# Shaping a minibinder against Brother of CDO

An exposed β-sheet poses a mixed chemical problem: a binder must cover nonpolar side chains without stranding the polar groups between them. This site on the Ig-like C2-type domain of human Brother of CDO is such a surface, with isoleucine, leucine and valine set among threonines and flanked by loops.

Target sequence: PQVTVQPASTVQKPGGTVILGCVVEPPRMNVTWRLNGKELNGSDDALGVLITHGTLVITALNNHTVGRYQCVARMPAGAVASVPATVT

Starting design, a helical minibinder of 76 residues: SSFEKAMEQFKRLFRLNPAEHRDFVKAIKKLFRKKSKKDLRMLLRMLEFLDNNFLHKDPGLRKEAKETIEEIKKML

In silico complex, binder last:
Amino acid sequence: PQVTVQPASTVQKPGGTVILGCVVEPPRMNVTWRLNGKELNGSDDALGVLITHGTLVITALNNHTVGRYQCVARMPAGAVASVPATVT
Amino acid sequence: SSFEKAMEQFKRLFRLNPAEHRDFVKAIKKLFRKKSKKDLRMLLRMLEFLDNNFLHKDPGLRKEAKETIEEIKKML
Repeated sequence: PQVTVQPASTVQKPGGTVILGCVVEPPRMNVTWRLNGKELNGSDDALGVLITHGTLVITALNNHTVGRYQCVARMPAGAVASVPATVT
Repeated sequence: SSFEKAMEQFKRLFRLNPAEHRDFVKAIKKLFRKKSKKDLRMLLRMLEFLDNNFLHKDPGLRKEAKETIEEIKKML
């Protein structure tokens, strides 16, 4: 498997919206997201992060949601992580 | 503006990843009642974009999106 579309690094004002996405092949792989190497367990309203599958939305950027984001595609033999996208 | 930049990313991503349409609509339906008016305006624009551009081939999902759009409009 591979990440065919990498999340894009983004510069955004505090309170601004950021949308990150990735596309993996083959489709419908298990996809998760990491922030600064720490796996996010789905959407987090307190943090202001909405995760669907290959889409992560930061609704209002703040000190807790800046950092390095990666999507991770998982397969039986292991996992492939995207190139990190920096959000500042 | 910052929202316009985010909207360009959203449009590009959803053209490249049609499998996400259903997951996005379902996620919004689950979460929208807890969001501020600023966030609701953002979600409304994103749902309207999907409805207008990507959901014509999935009438069930399109109906769900339109219902959610109407509910969000009532909250604004």

All structures and outcomes here are computed predictions, and none has been tested by experiment. Each variant is built on and compared with the baseline, the best design up to that point.

## F3D

With F3D in helix 1, the design is expected to be a stronger binder. Phe3 only grazes target Thr17, whereas Asp3 forms a hydrogen bond to that residue's backbone. A small polar group probably suits this loop better than a ring with little to cover. Elsewhere, binder Phe14 and Phe24 gain contacts while Leu13, Asn17 and Glu20 lose some. F3D enters the baseline.

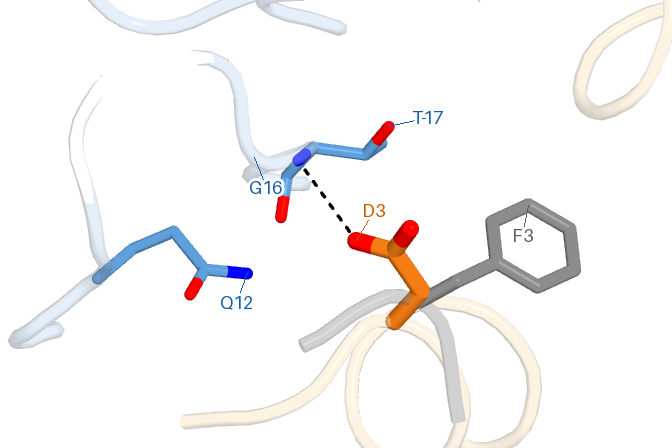
F3D, with the old side chain in gray, the new one in orange, and target Gln12, Gly16 and Thr17 in blue. Only one of the repeated predictions is pictured each time, with dashes for its possible hydrogen bonds; the description keeps to bonds found in a majority of the models.

## F24Y

F24Y, in helix 2, leaves predicted binding about the same. Phe24 rests against target Leu50 and Thr52, while Tyr24 lies against target Thr55 and hydrogen-bonds to it. Binder Asp3, Phe10 and Phe14 lose contacts, which may cancel the benefit of the new bond. Phe24 stays.

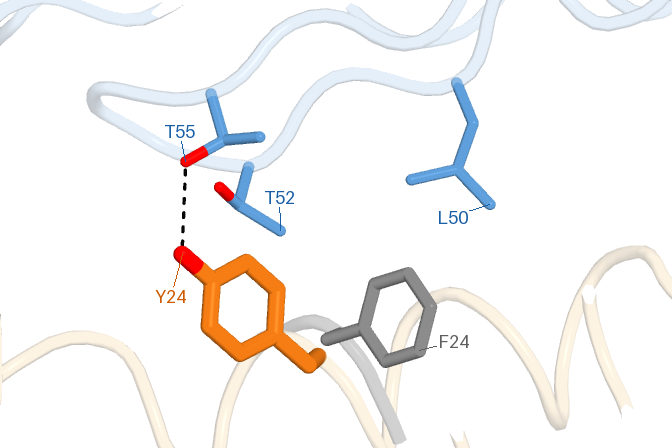
F24Y beside target Leu50, Thr52 and Thr55.

## D39E

D39E, in helix 3, is expected to make a stronger binder. Both acids hydrogen-bond to target Thr59, but glutamate, longer by a methylene, also reaches target Ala60. That reach may explain the gain, although binder Ser2 also picks up contacts with target Val11 and Gln12. The change is carried forward.

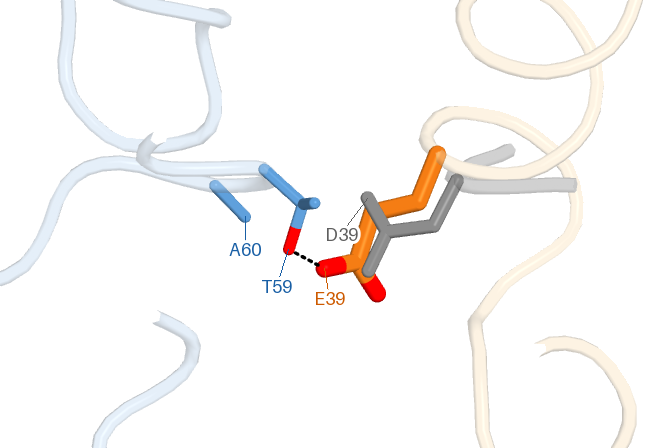
D39E with target Thr59 and Ala60.

## E20Q/L43K/M46A

The E20Q/L43K/M46A variant is expected to be a much weaker binder and is dropped. In the baseline, Glu20 of helix 2 hydrogen-bonds to target Thr52 and the Gly54 backbone. In helix 3, Leu43 skims target Thr59 and Met46 leans on target Ile19. The variant cannot be placed reliably on the target. Losing the acid or the nonpolar cover could matter, but the effects cannot be separated.

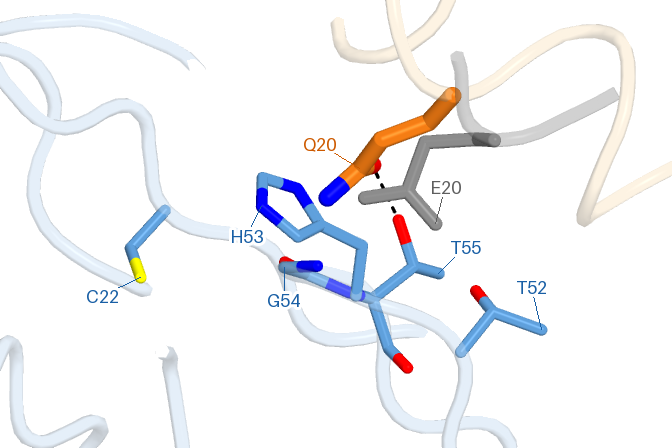
E20Q near target Cys22, Thr52, His53, Gly54 and Thr55.

## F10N/F24Y/E39R

Much weaker binding is predicted for F10N/F24Y/E39R, so the baseline stands. Asn10, in helix 1, still meets target Ile19 but offers it an amide in place of a hydrophobic ring. Tyr24 trades target Leu50 for Thr55, and Arg39 stays against target Thr59 and Ala60 without the hydrogen bond. F24Y alone makes little difference on an earlier baseline, so suspicion falls on the other changes or the combination.

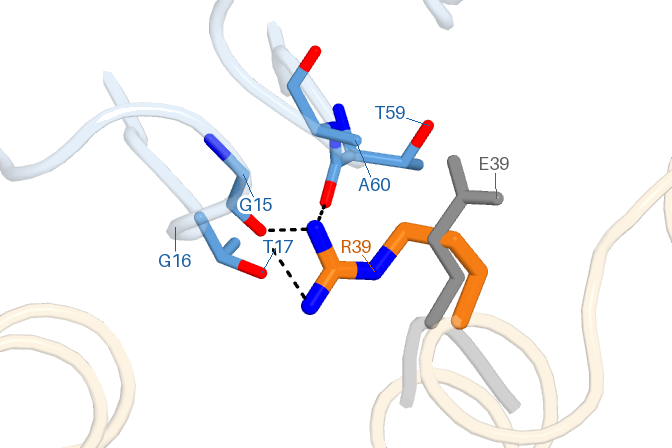
E39R with target Gly15, Gly16, Thr17, Thr59 and Ala60.

## F14D/L31I/E39D

Combining F14D/L31I/E39D gives what is expected to be a far weaker binder. Baseline Phe14, in helix 1, touches target Thr55, and Leu31, in helix 2, touches target Asp45 and Leu50. The variant has no dependable bound structure to compare. It replaces a ring with a charge, puts a β-branched residue in a helix and undoes D39E, any of which could contribute. None of these changes is kept.

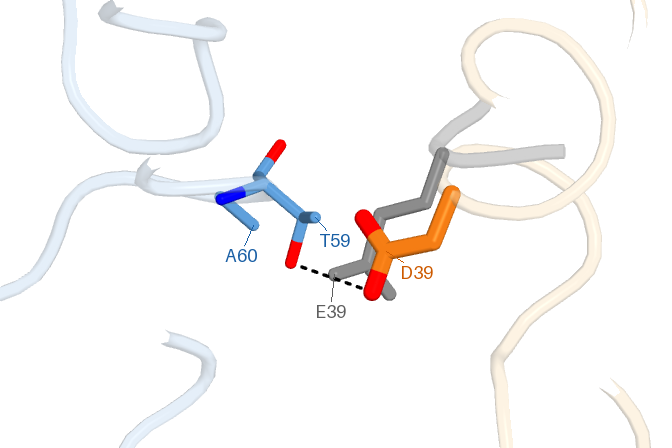
E39D next to target Thr59 and Ala60.

## A6M/Q9K/E39D

A6M/Q9K/E39D is expected to bind much more weakly and is set aside. Ala6 and Gln9 of helix 1 sit against target Thr17 and Ile19 in the baseline, and no trustworthy complex emerges for the variant. Methionine may crowd a space that fits alanine, but the new charge at position 9 and the shorter acid at 39 are also candidates.

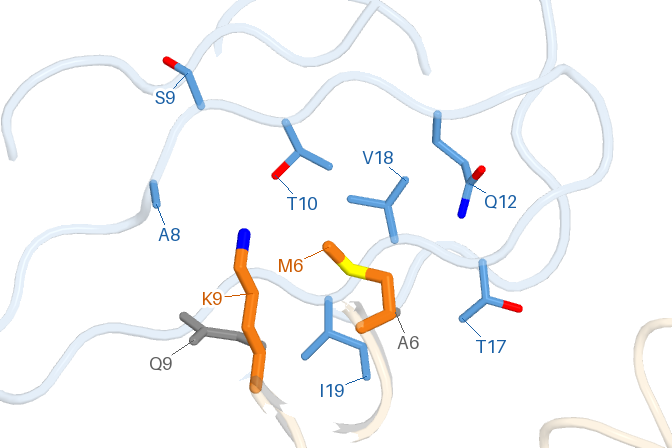
A6M/Q9K opposite target residues including Ala8, Gln12, Thr17 and Ile19.

## D3Y

A weaker binder is expected from D3Y. In the current baseline, Asp3 hydrogen-bonds to target Gln12 and the Thr17 backbone, while Tyr3 finds no lasting contact. Together with the phenylalanine result, this suggests that an aromatic ring is a poor substitute for a short hydrogen-bond acceptor here. Asp3 is retained.

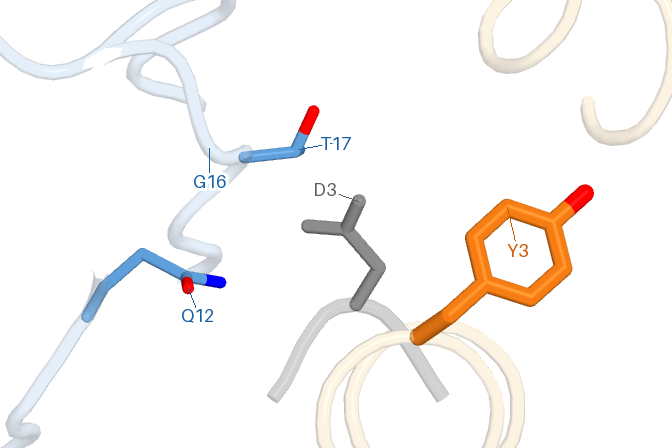
D3Y beside target Gln12, Gly16 and Thr17.

## E39Q

E39Q is expected to yield a weaker binder, and Glu39 remains. The amide keeps the hydrogen bond to target Thr59 and the contact with Ala60, so local contacts do not explain the drop. A carboxylate may be the better acceptor, or the cost may lie in the bonds to the target backbone that binder Ser2 and Asp3 lose.

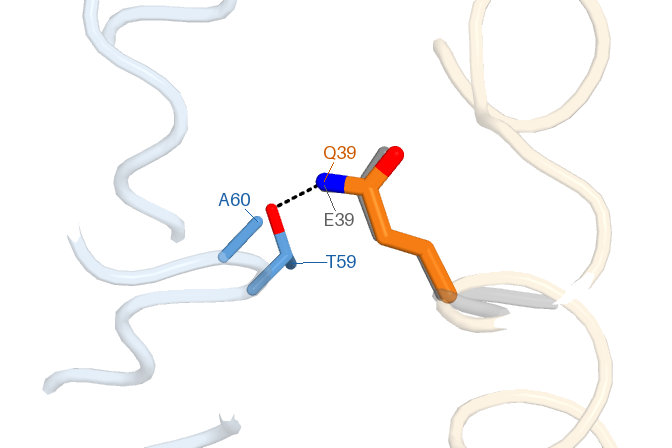
E39Q alongside target Thr59 and Ala60.

## R12F/E20H/K35Y

Predicted binding weakens with R12F/E20H/K35Y, leaving the baseline in place. Phe12 in helix 1 and Tyr35 in a loop settle against target Val5 and Thr59 respectively, which their predecessors hardly reach. His20, however, lacks the hydrogen bonds that Glu20 makes to target Thr52 and Gly54, and binder Leu31 leaves target Leu50. Such losses may outweigh the added aromatic contact, though no single change can be blamed.

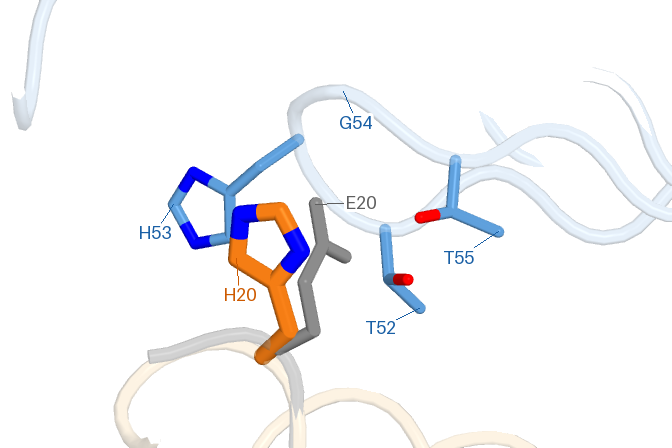
E20H with target Thr52, His53, Gly54 and Thr55.

## L13I

The L13I variant is expected to bind about as well as the baseline. Either isomer lies over target Gly21, where the absence of a side chain leaves room for helix 1. Hydrogen bonds are both gained and lost elsewhere, with no apparent net benefit, and Leu13 stays.

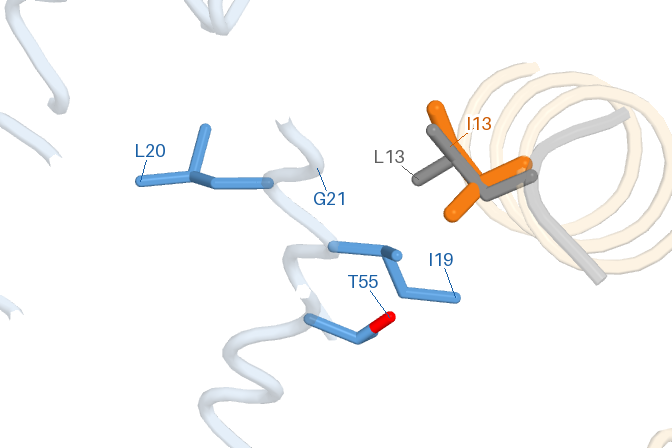
L13I near target Ile19, Leu20, Gly21 and Thr55.

## M46W

M46W makes no clear difference to expected binding. Met46 contacts target Ile19, and the larger indole extends to target Thr17 and Val57 as well. Meanwhile binder Asp3 and Ala6 lose their contacts with target Thr17, so the extra bulk may simply redistribute the interface. The baseline keeps Met46.

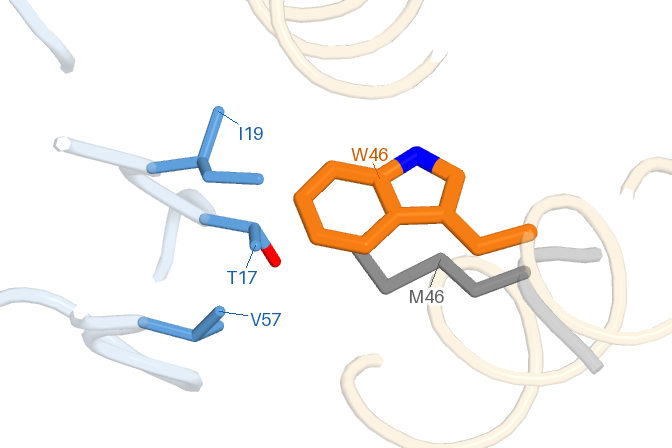
M46W with target Thr17, Ile19 and Val57.

## L31N

With L31N, the design is expected to be neither a stronger nor a weaker binder. Asn31 holds the contact with target Leu50 and gives up the one with Asp45. The position apparently does not require a purely hydrophobic side chain. The change is not adopted.

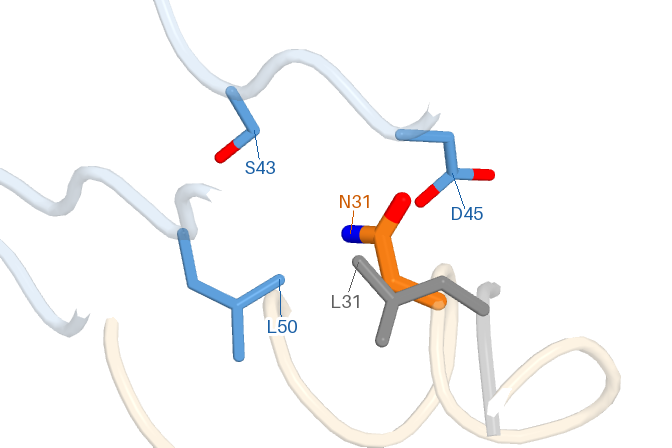
L31N beside target Ser43, Asp45 and Leu50.

## L31H

L31H is expected to produce a stronger binder and joins the baseline. His31 preserves leucine's contacts with target Asp45 and Leu50, extends to Ser43 and hydrogen-bonds to Asp45. Imidazole offers both a flat face and a hydrogen-bond donor, which plausibly fits this border between nonpolar strand and polar loop better than leucine or the smaller asparagine does.

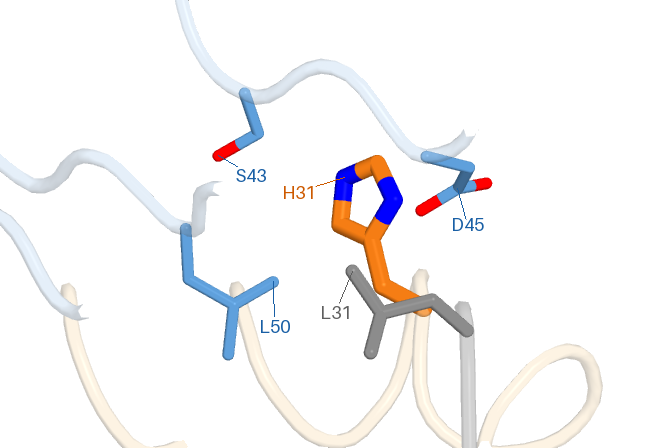
L31H beside target Ser43, Asp45 and Leu50.

## E20H

On its own, E20H is expected to give a weaker binder. Glu20 here hydrogen-bonds to target Thr52, Thr55 and the Gly54 backbone. His20 stays against the same turn but, of those bonds, keeps only the one to Thr55. A carboxylate can accept from several donors at once, an arrangement that the ring probably cannot copy. Glu20 is kept.

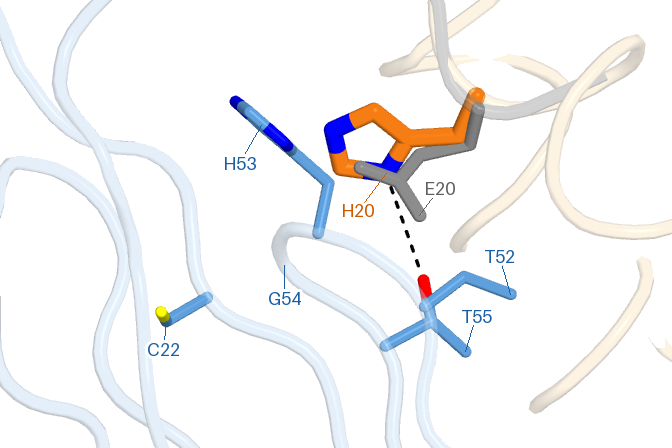
E20H near target Cys22, Thr52, His53, Gly54 and Thr55.

## F14N

F14N is expected to make a far weaker binder and is discarded. Phe14 lies against target Thr55, whereas the Asn14 variant has no reliable docked position. That modest contact hardly accounts for so large an effect. The ring may also support the binder's own helical bundle, a job for which a small polar residue is ill suited.

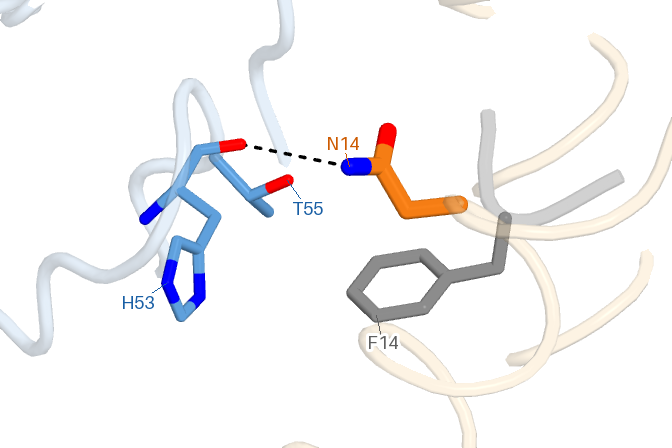
F14N with target His53 and Thr55.

## E20V/K35H/K38M

For E20V/K35H/K38M, the prediction is much weaker binding, and the baseline holds. Valine cannot make the side-chain hydrogen bonds of Glu20. The other changes remove Lys35, which forms a salt bridge with target Asp45, and Lys38 of helix 3, which bonds to the target Gly15 backbone. The resulting complex is too uncertain to read, but losing these polar groups together is a plausible cause.

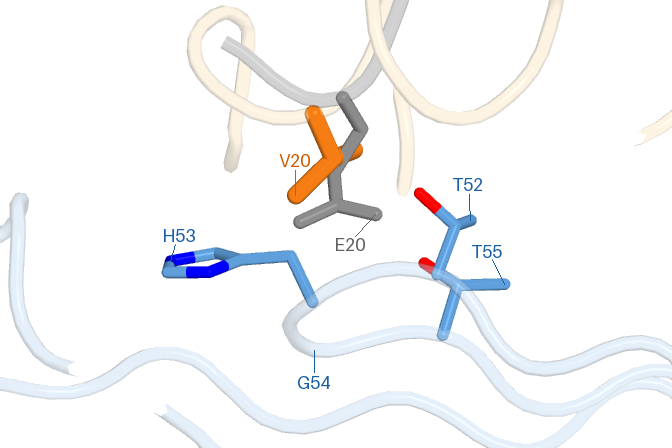
E20V next to target Thr52, His53, Gly54 and Thr55.

## F14M/F24M/A27V

The F14M/F24M/A27V variant is expected to be a stronger binder and becomes the baseline. Phe24 at this stage contacts only target Thr52, while flexible Met24 spans Thr52, Thr55 and Val57. Val27, also in helix 2, presses against target Leu50 and Thr52, which alanine scarcely reaches. Met14 has less contact with target Thr55 than Phe14 but remains nonpolar. A closer fit of helix 2 to the sheet is a likely explanation, though the credit belongs to the set.

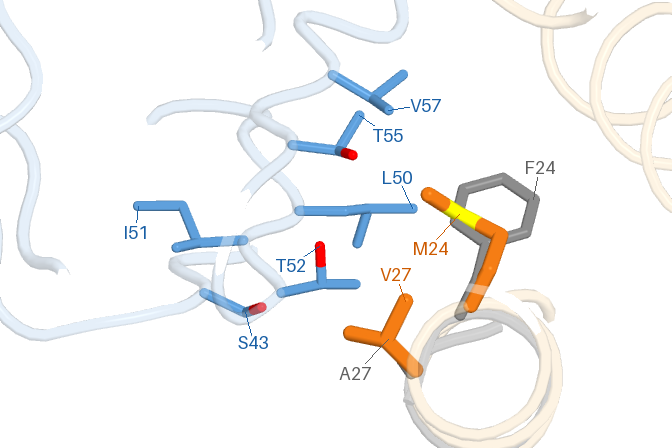
F24M/A27V with target residues including Leu50, Thr52, Thr55 and Val57.

## M46I

Expected binding is essentially unchanged by M46I. Met46 now covers target Ile19 and Val57, while the shorter isoleucine just brushes Ile19. Since neither this loss nor the wider reach of tryptophan shifts the outcome, the position seems tolerant of different hydrophobic shapes. Met46 stays.

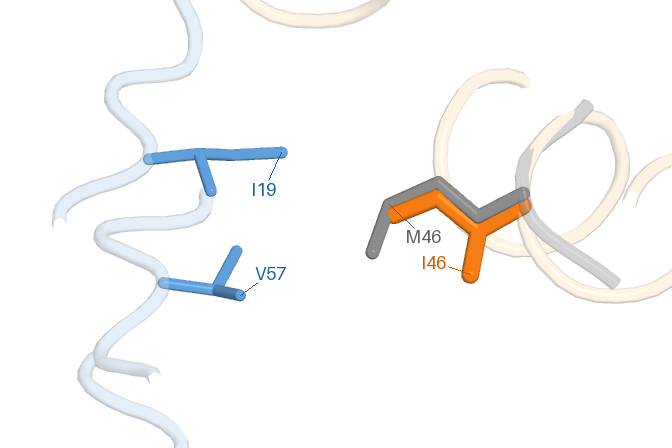
M46I near target Ile19 and Val57.

## The design with F3D/F14M/F24M/A27V/L31H/D39E

The best design overall carries F3D/F14M/F24M/A27V/L31H/D39E and is expected to be a much stronger binder than the starting design.

Final sequence: SSDEKAMEQFKRLMRLNPAEHRDMVKVIKKHFRKKSKKELRMLLRMLEFLDNNFLHKDPGLRKEAKETIEEIKKML

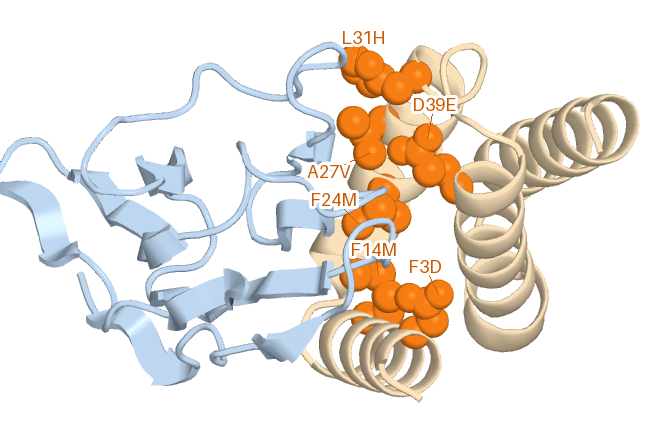
The whole final complex, with the target in pale blue, the binder in pale orange and side chains that differ from the start as orange spheres.

## What this target wants from a binder

The predictions favor nonpolar cover over the sheet. Binder Met24 and Val27 lie across the target patch of Leu50, Thr52, Thr55 and Val57, binder Phe10 and Met46 cover target Ile19, and binder Leu13 sits over target Gly21. Binder positions 13 and 46 accept the other hydrophobic residues tried, without gain. Position 14 appears to need a nonpolar side chain despite its limited contact with the target.

Around this center, they favor polar groups of suitable length and charge: Asp3 for target Gln12 and Thr17, Glu20 for the target turn from Thr52 to Thr55, His31 for target Asp45, and Glu39 for target Thr59. Binder Lys34 and Lys35 also pair with target Asp45, although no variant isolates their worth.

The predictions disfavor an aromatic ring at binder position 3, asparagine at 14, histidine at 20, and a shorter acid or neutral amide at 39. Extra bulk at 6 and a polar residue at 10 are suspect, but appear only alongside other changes. Added contact area is no sure benefit when it comes at the expense of existing hydrogen bonds.